Biochemist: The target is the Paenibacillus phage tail assembly chaperone TAC, or possibly one domain of it: MEIKLKVEGKDTTFTQGFISGLMFRRTLEIQKKFDGKIDETTLDAMVDYVVDLFDKQFNRDTFYRGVDARVLLPTITNCINEVVNGASDAVGTDPDAPNV

The starting nanobody, with residues numbered sequentially, is: EVQLLESGGGLVQPGGSLRLSCAASGRTRSTNAMGWFRQAPGKGREFVATILVILGITYYGDSVKGRFTISRDNSKNTAYLQMNSLRAEDTAVYYCAAGPPNPPPQDEPEGYAYWGQGTQVTVSS

A model of the two together, with the target as the first chain:
């Protein structure tokens, strides 16, 4: 999976090819615990999740500065979707596919 | 690739209600947003509503806030648009749209990779 952030005025692409079982478990926990409220605390927790998902290649401040506000929530939810439903087709890991 | 099929359009009187459905099929795991745009004759596509699939977060166009409600049935890969208090200016072809893996600008057509064929909604006496 990948994410584009504007870092110091330049579009920068970060990639993640490994999703740990810990991150998968945290992803499911986010889905269970989300109650429809977006406040500062909830948003920071979601951003910290994205930072950890990308192995801290960027920090919270870099994420907030680098994402367009109109797509802040879609950017986060896309990461969750790719973990749960798998960008596995994009990286070649499909539960129904033969072992490689 | 994702196929989107809209249904539920029709003719309705002002003040009436309709419910649109958009059924997604194919590789739906690649979408994180489903929504509607509408196009009246001689106009561009106007943003109506979108829902972020995973957490159910919703966005509405200013002209429909308080009258329209978007929802999703995750078990059926189907999004719904409940349209209440319909007005003549709501007359348009309504297109279902679904986003790519990267987050779209939810109010811009360019953020959506997949589109339905459209369903006509006509609000007339």
């Amino acid at each position: 999976m990948e994410i584009k952030l504007k870092v110091e005025g330049k579009d920068t692409t970060f990639t993640q090819g490994f999703i740990s079982g810990l991150m998968f478990r945290r992803t499911l926990e986010i889905q269970k615990k989300f109650d429809g409220k977006i406040d500062e605390t909830t948003l920071d927790a979601m951003v910290d999740y994205v930072v950890d998902l990308f192995d801290k290649q960027f920090n919270r401040d870099t994420f907030y500065r680098g994402v367009d506000a109109r797509v802040l929530l879609p950017t986060i939810t896309n990461c969750i979707n790719e973990v749960v439903n798998g960008a596995s087709d994009a990286v070649g890991t499909d539960p129904d596919a033969p072992n490689v | 690739e994702v196929q989107l099929l809209e249904s539920g359009g029709g003719l309705v009187q002002p003040g009436g209600s309709l419910r649109l459905s958009c059924a997604a099929s194919g590789r739906t795991r690649s979408t994180n947003a489903m929504g509607w745009f509408r196009q009246a004759p001689g106009k561009g596509r106007e943003f109506v509503a979108t829902i972020l699939v995973i957490l159910g977060i919703t966005y509405y166009g200013d002209s429909v806030k308080g009258r329209f409600t978007i929802s999703r049935d995750n078990s059926k890969n189907t999004a719904y648009l409940q349209m209440n208090s319909l007005r003549a200016e709501d007359t348009a072809v309504y297109y279902c749209a679904a986003g790519p893996p990267n987050p779209p600008p939810q109010d811009e057509p360019e953020g959506y990779a997949y589109w339905g064929q459209g369903t006509q909604v006509t609000v007339s006496s």

Structural biologist: All structures and binding effects here are computed predictions, not experimental findings.

Biochemist: Take leucine in place of the binder's Pro105 and asparagine in place of Asp107, both in CDR3. Pro105 rests on the target's Val71, while Asp107 has no steady partner. Might this mutant be expected to bind more poorly?

Structural biologist: No, predicted binding is similar, so the starting design remains our baseline. Leucine adds contact with the target's Arg70, and Asn107 stays free. Hydrogen bonds to the target's Arg70 and Asn81 disappear elsewhere, perhaps cancelling any gain.

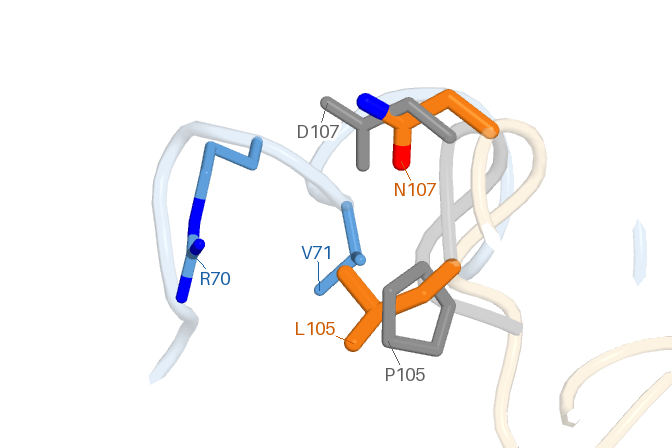
Leucine in place of Pro105 and asparagine in place of Asp107 near the target's Arg70 and Val71, with old side chains gray, new ones orange and target residues blue. The close-ups each come from a single predicted structure, whose polar contacts are dashed; only those that persist from model to model count as bonds in the text.

Biochemist: In CDR1, Arg27 forms a salt bridge with the target's Asp89; in CDR3, Pro103 lies against its Pro74 and Thr75. What do asparagine in place of Arg27, leucine in place of Pro103 and asparagine in place of Asp107 do to binding?

Structural biologist: Nothing notable; predicted binding holds steady and the baseline stays. The salt bridge goes, Leu103 only grazes the target's Val71, and Asn107 remains free. Those original contacts seem dispensable.

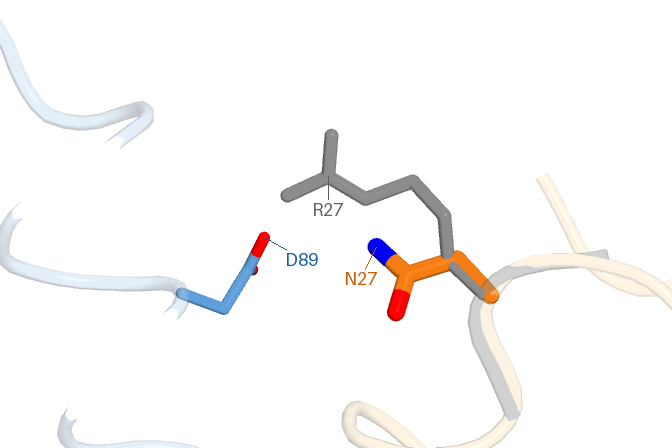
Asparagine in place of Arg27, with the target's Asp89.

Biochemist: I'm tempted to drop the mutant with leucine in place of Asn32, leucine in place of Tyr59 and aspartate in place of Pro101. Asn32 and the Pro101 backbone hydrogen-bond to the target's Asn78, while Tyr59 brushes its Leu73 and Pro74. Would I miss a better binder?

Structural biologist: No, drop it; predicted binding declines sharply, and no reliable bound arrangement emerges. Leucine's side chain cannot hydrogen-bond as Asn32 does, which may matter, but any of the replacements could be responsible.

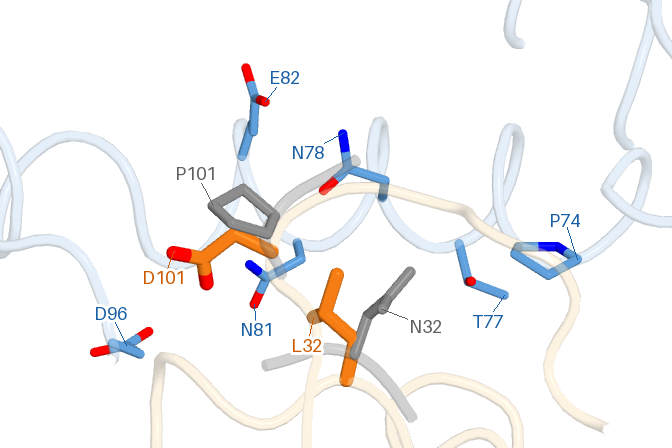
Leucine in place of Asn32 and aspartate in place of Pro101, near the target's Asn78, Asn81 and Glu82.

Biochemist: In CDR2, Leu52 sits against the target's Leu73, Pro74 and Thr77, and Leu55 against its Phe34, Met46 and Thr77. Do alanine in place of Leu52, valine in place of Leu55 and lysine in place of Pro101 push affinity up or down?

Structural biologist: Far down, in the prediction, with no trustworthy docking. Shortening both leucines probably leaves this hydrophobic patch poorly covered, though the lysine may contribute.

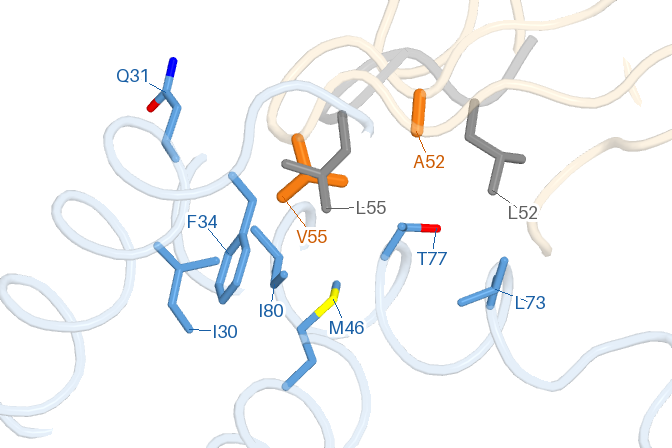
Valine in place of Leu55 and alanine in place of Leu52, near the target's Phe34, Met46, Leu73 and Thr77.

Biochemist: Arg29 pairs with the target's Asp89 and touches its Asn85, and both Arg29 and Thr31 make backbone hydrogen bonds to its Asn81. With serine in place of Arg29 and isoleucine in place of Thr31, should we expect poorer binding?

Structural biologist: No, computed binding is similar, and the baseline stands. Ser29 keeps only the Asn85 contact, and Ile31 scarcely reaches Asn81. This stretch of CDR1 appears forgiving.

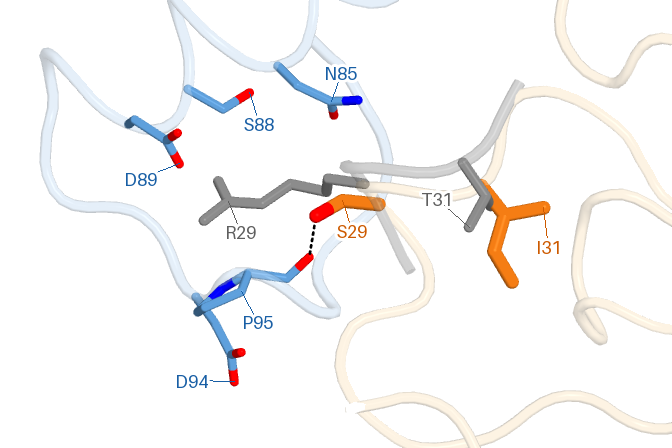
Serine in place of Arg29 and isoleucine in place of Thr31, near the target's Asn85 and Asp89.

Biochemist: What do threonine in place of Asn32, valine in place of Leu55 and aspartate in place of Glu108 do? The originals contact the target's Asn78, its Phe34 patch and, through a salt bridge, its Arg70, respectively.

Structural biologist: They greatly weaken predicted binding, leaving the binder's placement uncertain. Each keeps roughly the same chemistry with less reach, so side-chain length may matter at one or more of these sites.

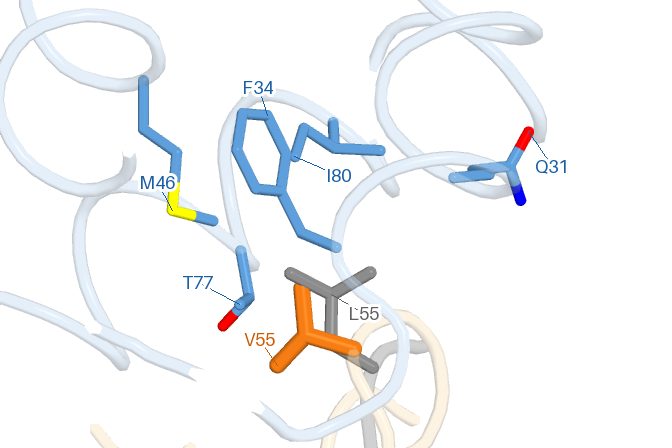
Valine in place of Leu55, near the target's Phe34, Met46 and Thr77.

Biochemist: Suppose I skip alanine in place of Asn32 with serine in place of Leu52. The originals meet the target's Asn78 and Asn81, and its Leu73, Pro74 and Thr77. Am I missing a better binder?

Structural biologist: No, predicted binding is far worse, without a convincing complex. Losing an amide and a hydrophobic side chain plausibly undermines the grip on that target helix, though I cannot separate their effects.

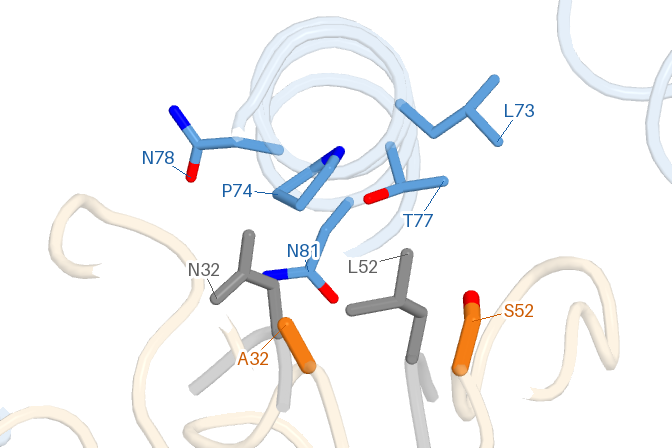
Alanine in place of Asn32 and serine in place of Leu52, near the target's Leu73, Thr77 and Asn78.

Biochemist: I'd welcome your opinion on isoleucine in place of Thr31 with valine in place of Ile54. Thr31 bonds to the target's Asn81, and Ile54 nestles against its Gln31, Ile80 and Asn81. Does affinity go up or down?

Structural biologist: Up, as modelled, and this becomes the baseline. Ile31 keeps the backbone bond, Val54 trades the target's Gln31 for Thr77, and Leu55 gains its Ile80, although Arg29 loses its salt bridge. The smaller valine may let CDR2 settle more snugly, but isoleucine could share the credit.

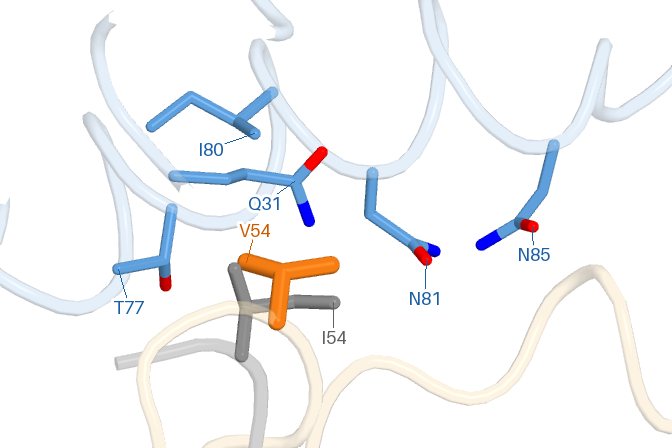
Valine in place of Ile54, near the target's Gln31, Thr77, Ile80 and Asn81.

Biochemist: Here Arg29 contacts the target's Asn81 and Asn85, and Pro105 its Arg70 and Val71. Might glutamine in place of Arg29 and glutamate in place of Pro105 bind more poorly?

Structural biologist: Yes, poorer binding is expected, so neither is kept. Gln29 retains the backbone bond but loses Asn85. Glu105 forms a salt bridge with Arg70 yet sits near the target's Asp68, and repulsion there may outweigh the attraction.

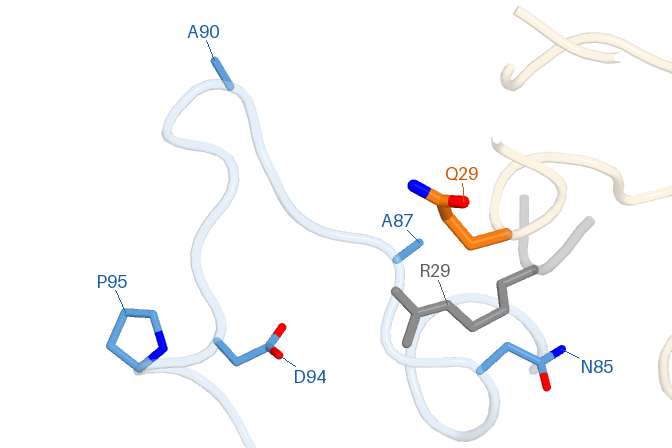
Glutamine in place of Arg29, near the target's Asn85, Asp94 and Pro95.

Biochemist: What about lysine in place of Leu52, glutamine in place of Leu55 and phenylalanine in place of Tyr59? The leucines cover the target's patch around Phe34, Leu73 and Ile80, which Tyr59 only skirts.

Structural biologist: They weaken predicted binding severely, and no dependable complex appears. Burying charged or polar groups against hydrophobic residues is costly, which seems a likelier cause than losing the tyrosine hydroxyl.

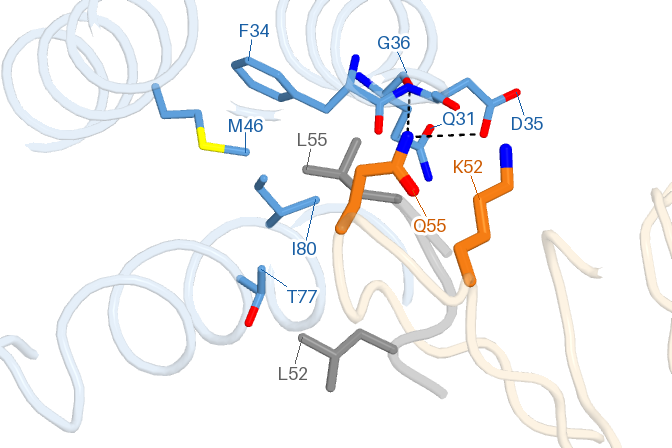
Glutamine in place of Leu55 and lysine in place of Leu52, near the target's Phe34, Met46, Thr77 and Ile80.

Biochemist: Ala33 and Val53 have no steady target contact, and Gln106 just skims the target's Arg70, Val71 and Pro74. If I drop serine in place of Ala33, leucine in place of Val53 and proline in place of Gln106, do I miss a better binder?

Structural biologist: Yes, keep that mutant; it is predicted to bind better and becomes the baseline. Pro106 settles against the target's Pro74 and may stiffen CDR3. Ser33 and Leu53 make no lasting target contact, but could help by shaping their loops.

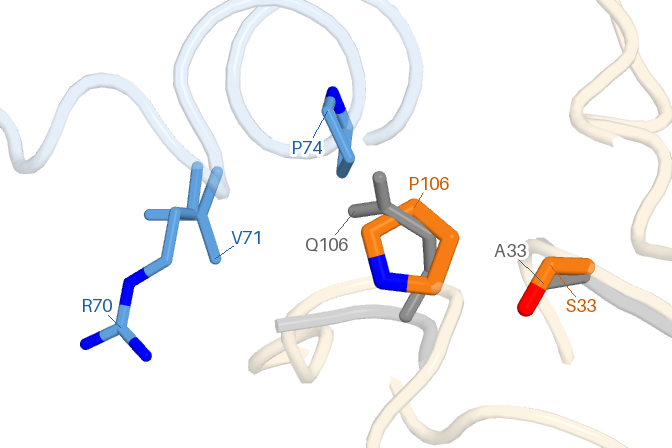
Proline in place of Gln106 and serine in place of Ala33, with the target's Arg70, Val71 and Pro74.

Biochemist: Asn32 now bonds to the backbone of the target's Pro74, Leu52 still covers its Leu73, and Pro105 its Arg70 and Val71. Which way does affinity move with phenylalanine in place of Asn32, threonine in place of Leu52 and phenylalanine in place of Pro105?

Structural biologist: Steeply down, by prediction, with no credible docking. Every replacement of Asn32 so far removes its amide, and every replacement of Leu52 reduces its hydrophobic bulk or adds charge. Either could explain this, as could crowding at position 105.

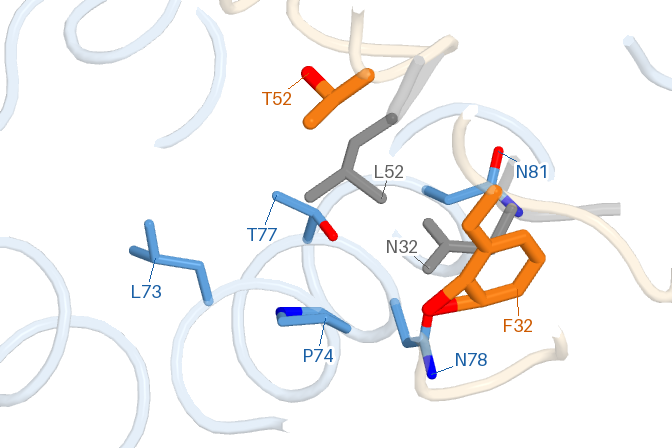
Phenylalanine in place of Asn32 and threonine in place of Leu52, near the target's Pro74, Thr77 and Asn78.

Biochemist: Pro104 lightly touches the target's Val71 and Pro74, while Pro105 leans on its Arg70 and Val71. Would alanine in place of Pro104 and glutamine in place of Pro105 be expected to bind more poorly?

Structural biologist: No, modelled binding is similar, and the baseline holds. Ala104 stays peripheral. Gln105 adds a hydrogen bond to Arg70, but Glu108 loses its salt bridge to that arginine, so this may amount to an exchange of partners.

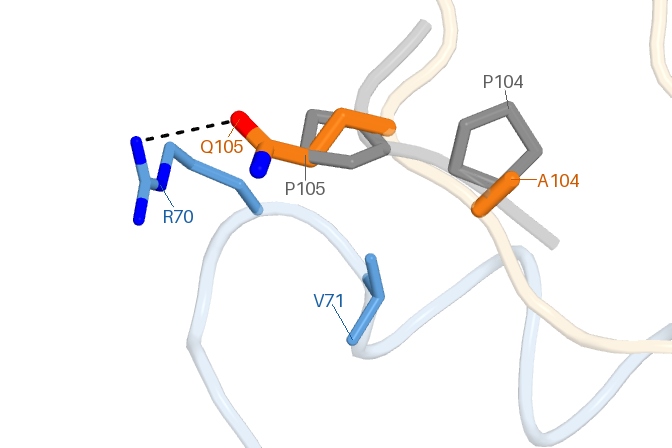
Glutamine in place of Pro105 and alanine in place of Pro104, near the target's Arg70 and Val71.

Biochemist: What do asparagine in place of Arg27, valine in place of Leu52 and valine in place of Leu55 do? Arg27 now hardly reaches the target's Asp89, and the leucines flank its Thr77.

Structural biologist: Predicted binding weakens greatly, and the complex is uncertain. Asn27 is tolerated in an earlier mutant, so I suspect the valines. They are hydrophobic, but probably too short to fill the same space.

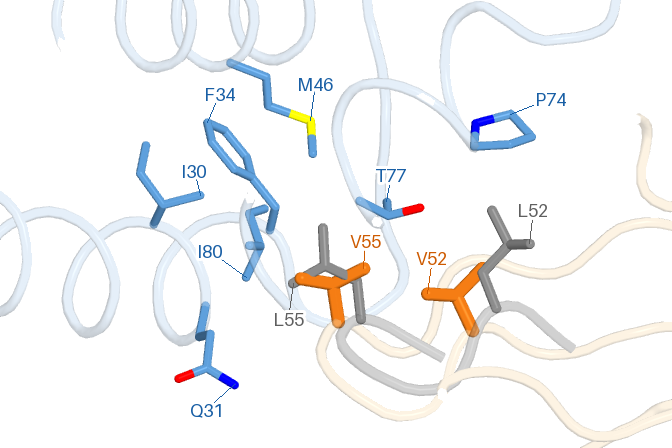
Valine in place of both Leu55 and Leu52, near the target's Phe34, Pro74, Thr77 and Ile80.

Biochemist: I'm tempted to omit glycine in place of Pro100, glycine in place of Pro104 and alanine in place of Gly111. Of these CDR3 residues, only Pro104 even grazes the target, at Val71 and Pro74. Would I lose a better binder?

Structural biologist: Yes, predicted binding improves, and this mutant becomes the baseline. The new residues add no contacts themselves, but the binder's Thr28 gains a backbone hydrogen bond to the target's Asn99, and Pro103 picks up its Thr75. CDR3 may adopt a more favorable shape, though the contacts do not establish why.

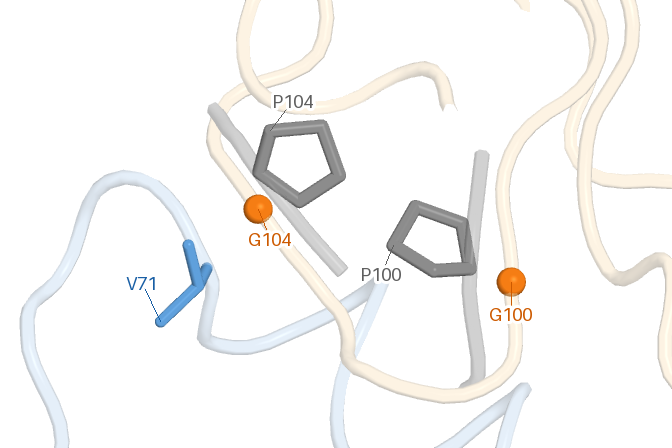
Glycine in place of both Pro104 and Pro100, with the target's Val71.

Biochemist: Leu55 spans the target's Gln31, Phe34, Met46, Thr77 and Ile80, Ile57 touches its Phe34 and Leu73, and Pro105 its Arg70 and Val71. Do isoleucine in place of Leu55, valine in place of Ile57 and alanine in place of Pro105 raise or lower affinity?

Structural biologist: They lower predicted affinity greatly. Ile55 loses Gln31 and Ile80 despite gaining a backbone bond to the target's Gly36. Val57 leaves Phe34 for the target's Gly36 and Ile38, and Ala105 makes only slight contact. Leu52 and Val54 also lose Thr77, suggesting that CDR2 shifts out of its seat.

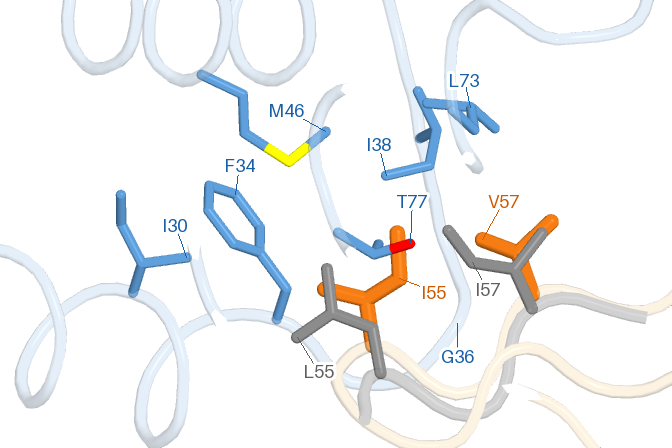
Isoleucine in place of Leu55 and valine in place of Ile57, near the target's Phe34, Gly36, Ile38 and Leu73.

Biochemist: Arg27 now brushes the target's Pro95 and Asp96, Pro101 bonds to its Asn78, and Pro103 lies on its Pro74 and Thr75. Might threonine in place of Arg27, asparagine in place of Pro101 and leucine in place of Pro103 bind more poorly?

Structural biologist: No, predicted binding is about the same, so the baseline stays. Thr27 has no steady partner and Asn101 loses the hydrogen bond, as do Thr28 with the target's Asn99 and Arg29 with its Asn81. Leu103 extends its packing to Asn78, perhaps compensating.

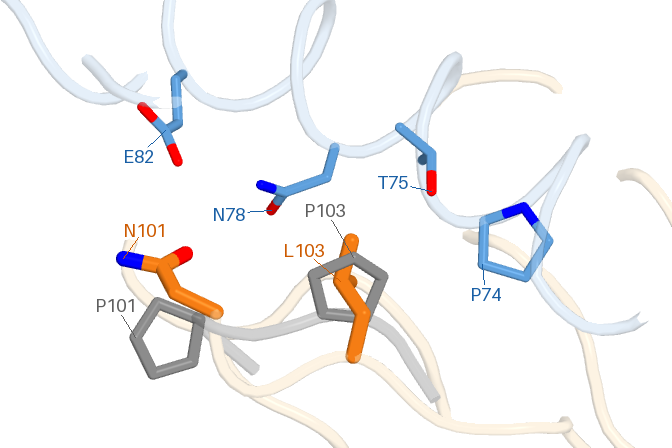
Leucine in place of Pro103 and asparagine in place of Pro101, near the target's Pro74, Thr75, Asn78 and Glu82.

Biochemist: Which design comes out best overall?

Structural biologist: The baseline carrying Ile31, Ser33, Leu53, Val54, Gly100, Gly104, Pro106 and Ala111. It has a confidently modelled interface and is predicted to bind far better than the start: EVQLLESGGGLVQPGGSLRLSCAASGRTRSINSMGWFRQAPGKGREFVATILLVLGITYYGDSVKGRFTISRDNSKNTAYLQMNSLRAEDTAVYYCAAGGPNPGPPDEPEAYAYWGQGTQVTVSS

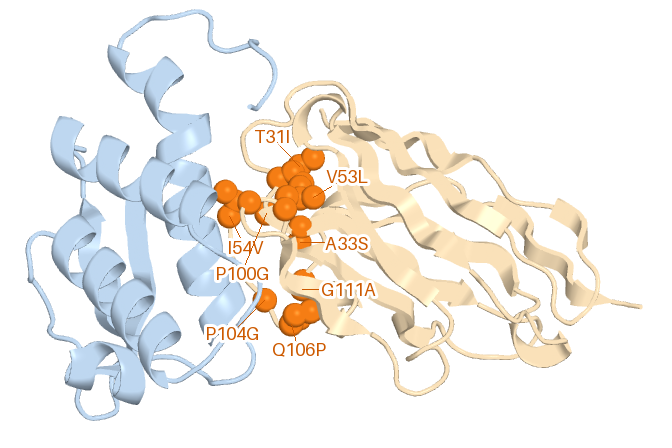
The final complex, with the target pale blue, the binder pale orange and side chains that differ from the start as orange spheres.

Biochemist: So what does this target want from a binder?

Structural biologist: The predictions favor hydrophobic CDR2 side chains fitted to the target's Phe34, Met46, Leu73, Pro74, Thr77 and Ile80: leucines at binder positions 52 and 55, supported by Val54 and Ile57. They also favor the binder's Asn32 as a polar partner for the target's Asn78. Every mutant altering position 32, 52 or 55 is predicted to bind far worse, although none changes one alone.

Around that core, the preferred design has CDR1 backbone bonds to the target's Asn81 and Asn99. Its CDR3 lays Pro103, Pro105 and Pro106 along the target's surface from Arg70 to Thr75, with Glu108 pairing with Arg70. These edges tolerate more variation, and individual salt bridges seem expendable.

The predictions argue against shorter, beta-branched or polar substitutes for the two leucines, against removing the Asn32 amide and, more tentatively, against a negative charge at binder position 105, near the target's Asp68.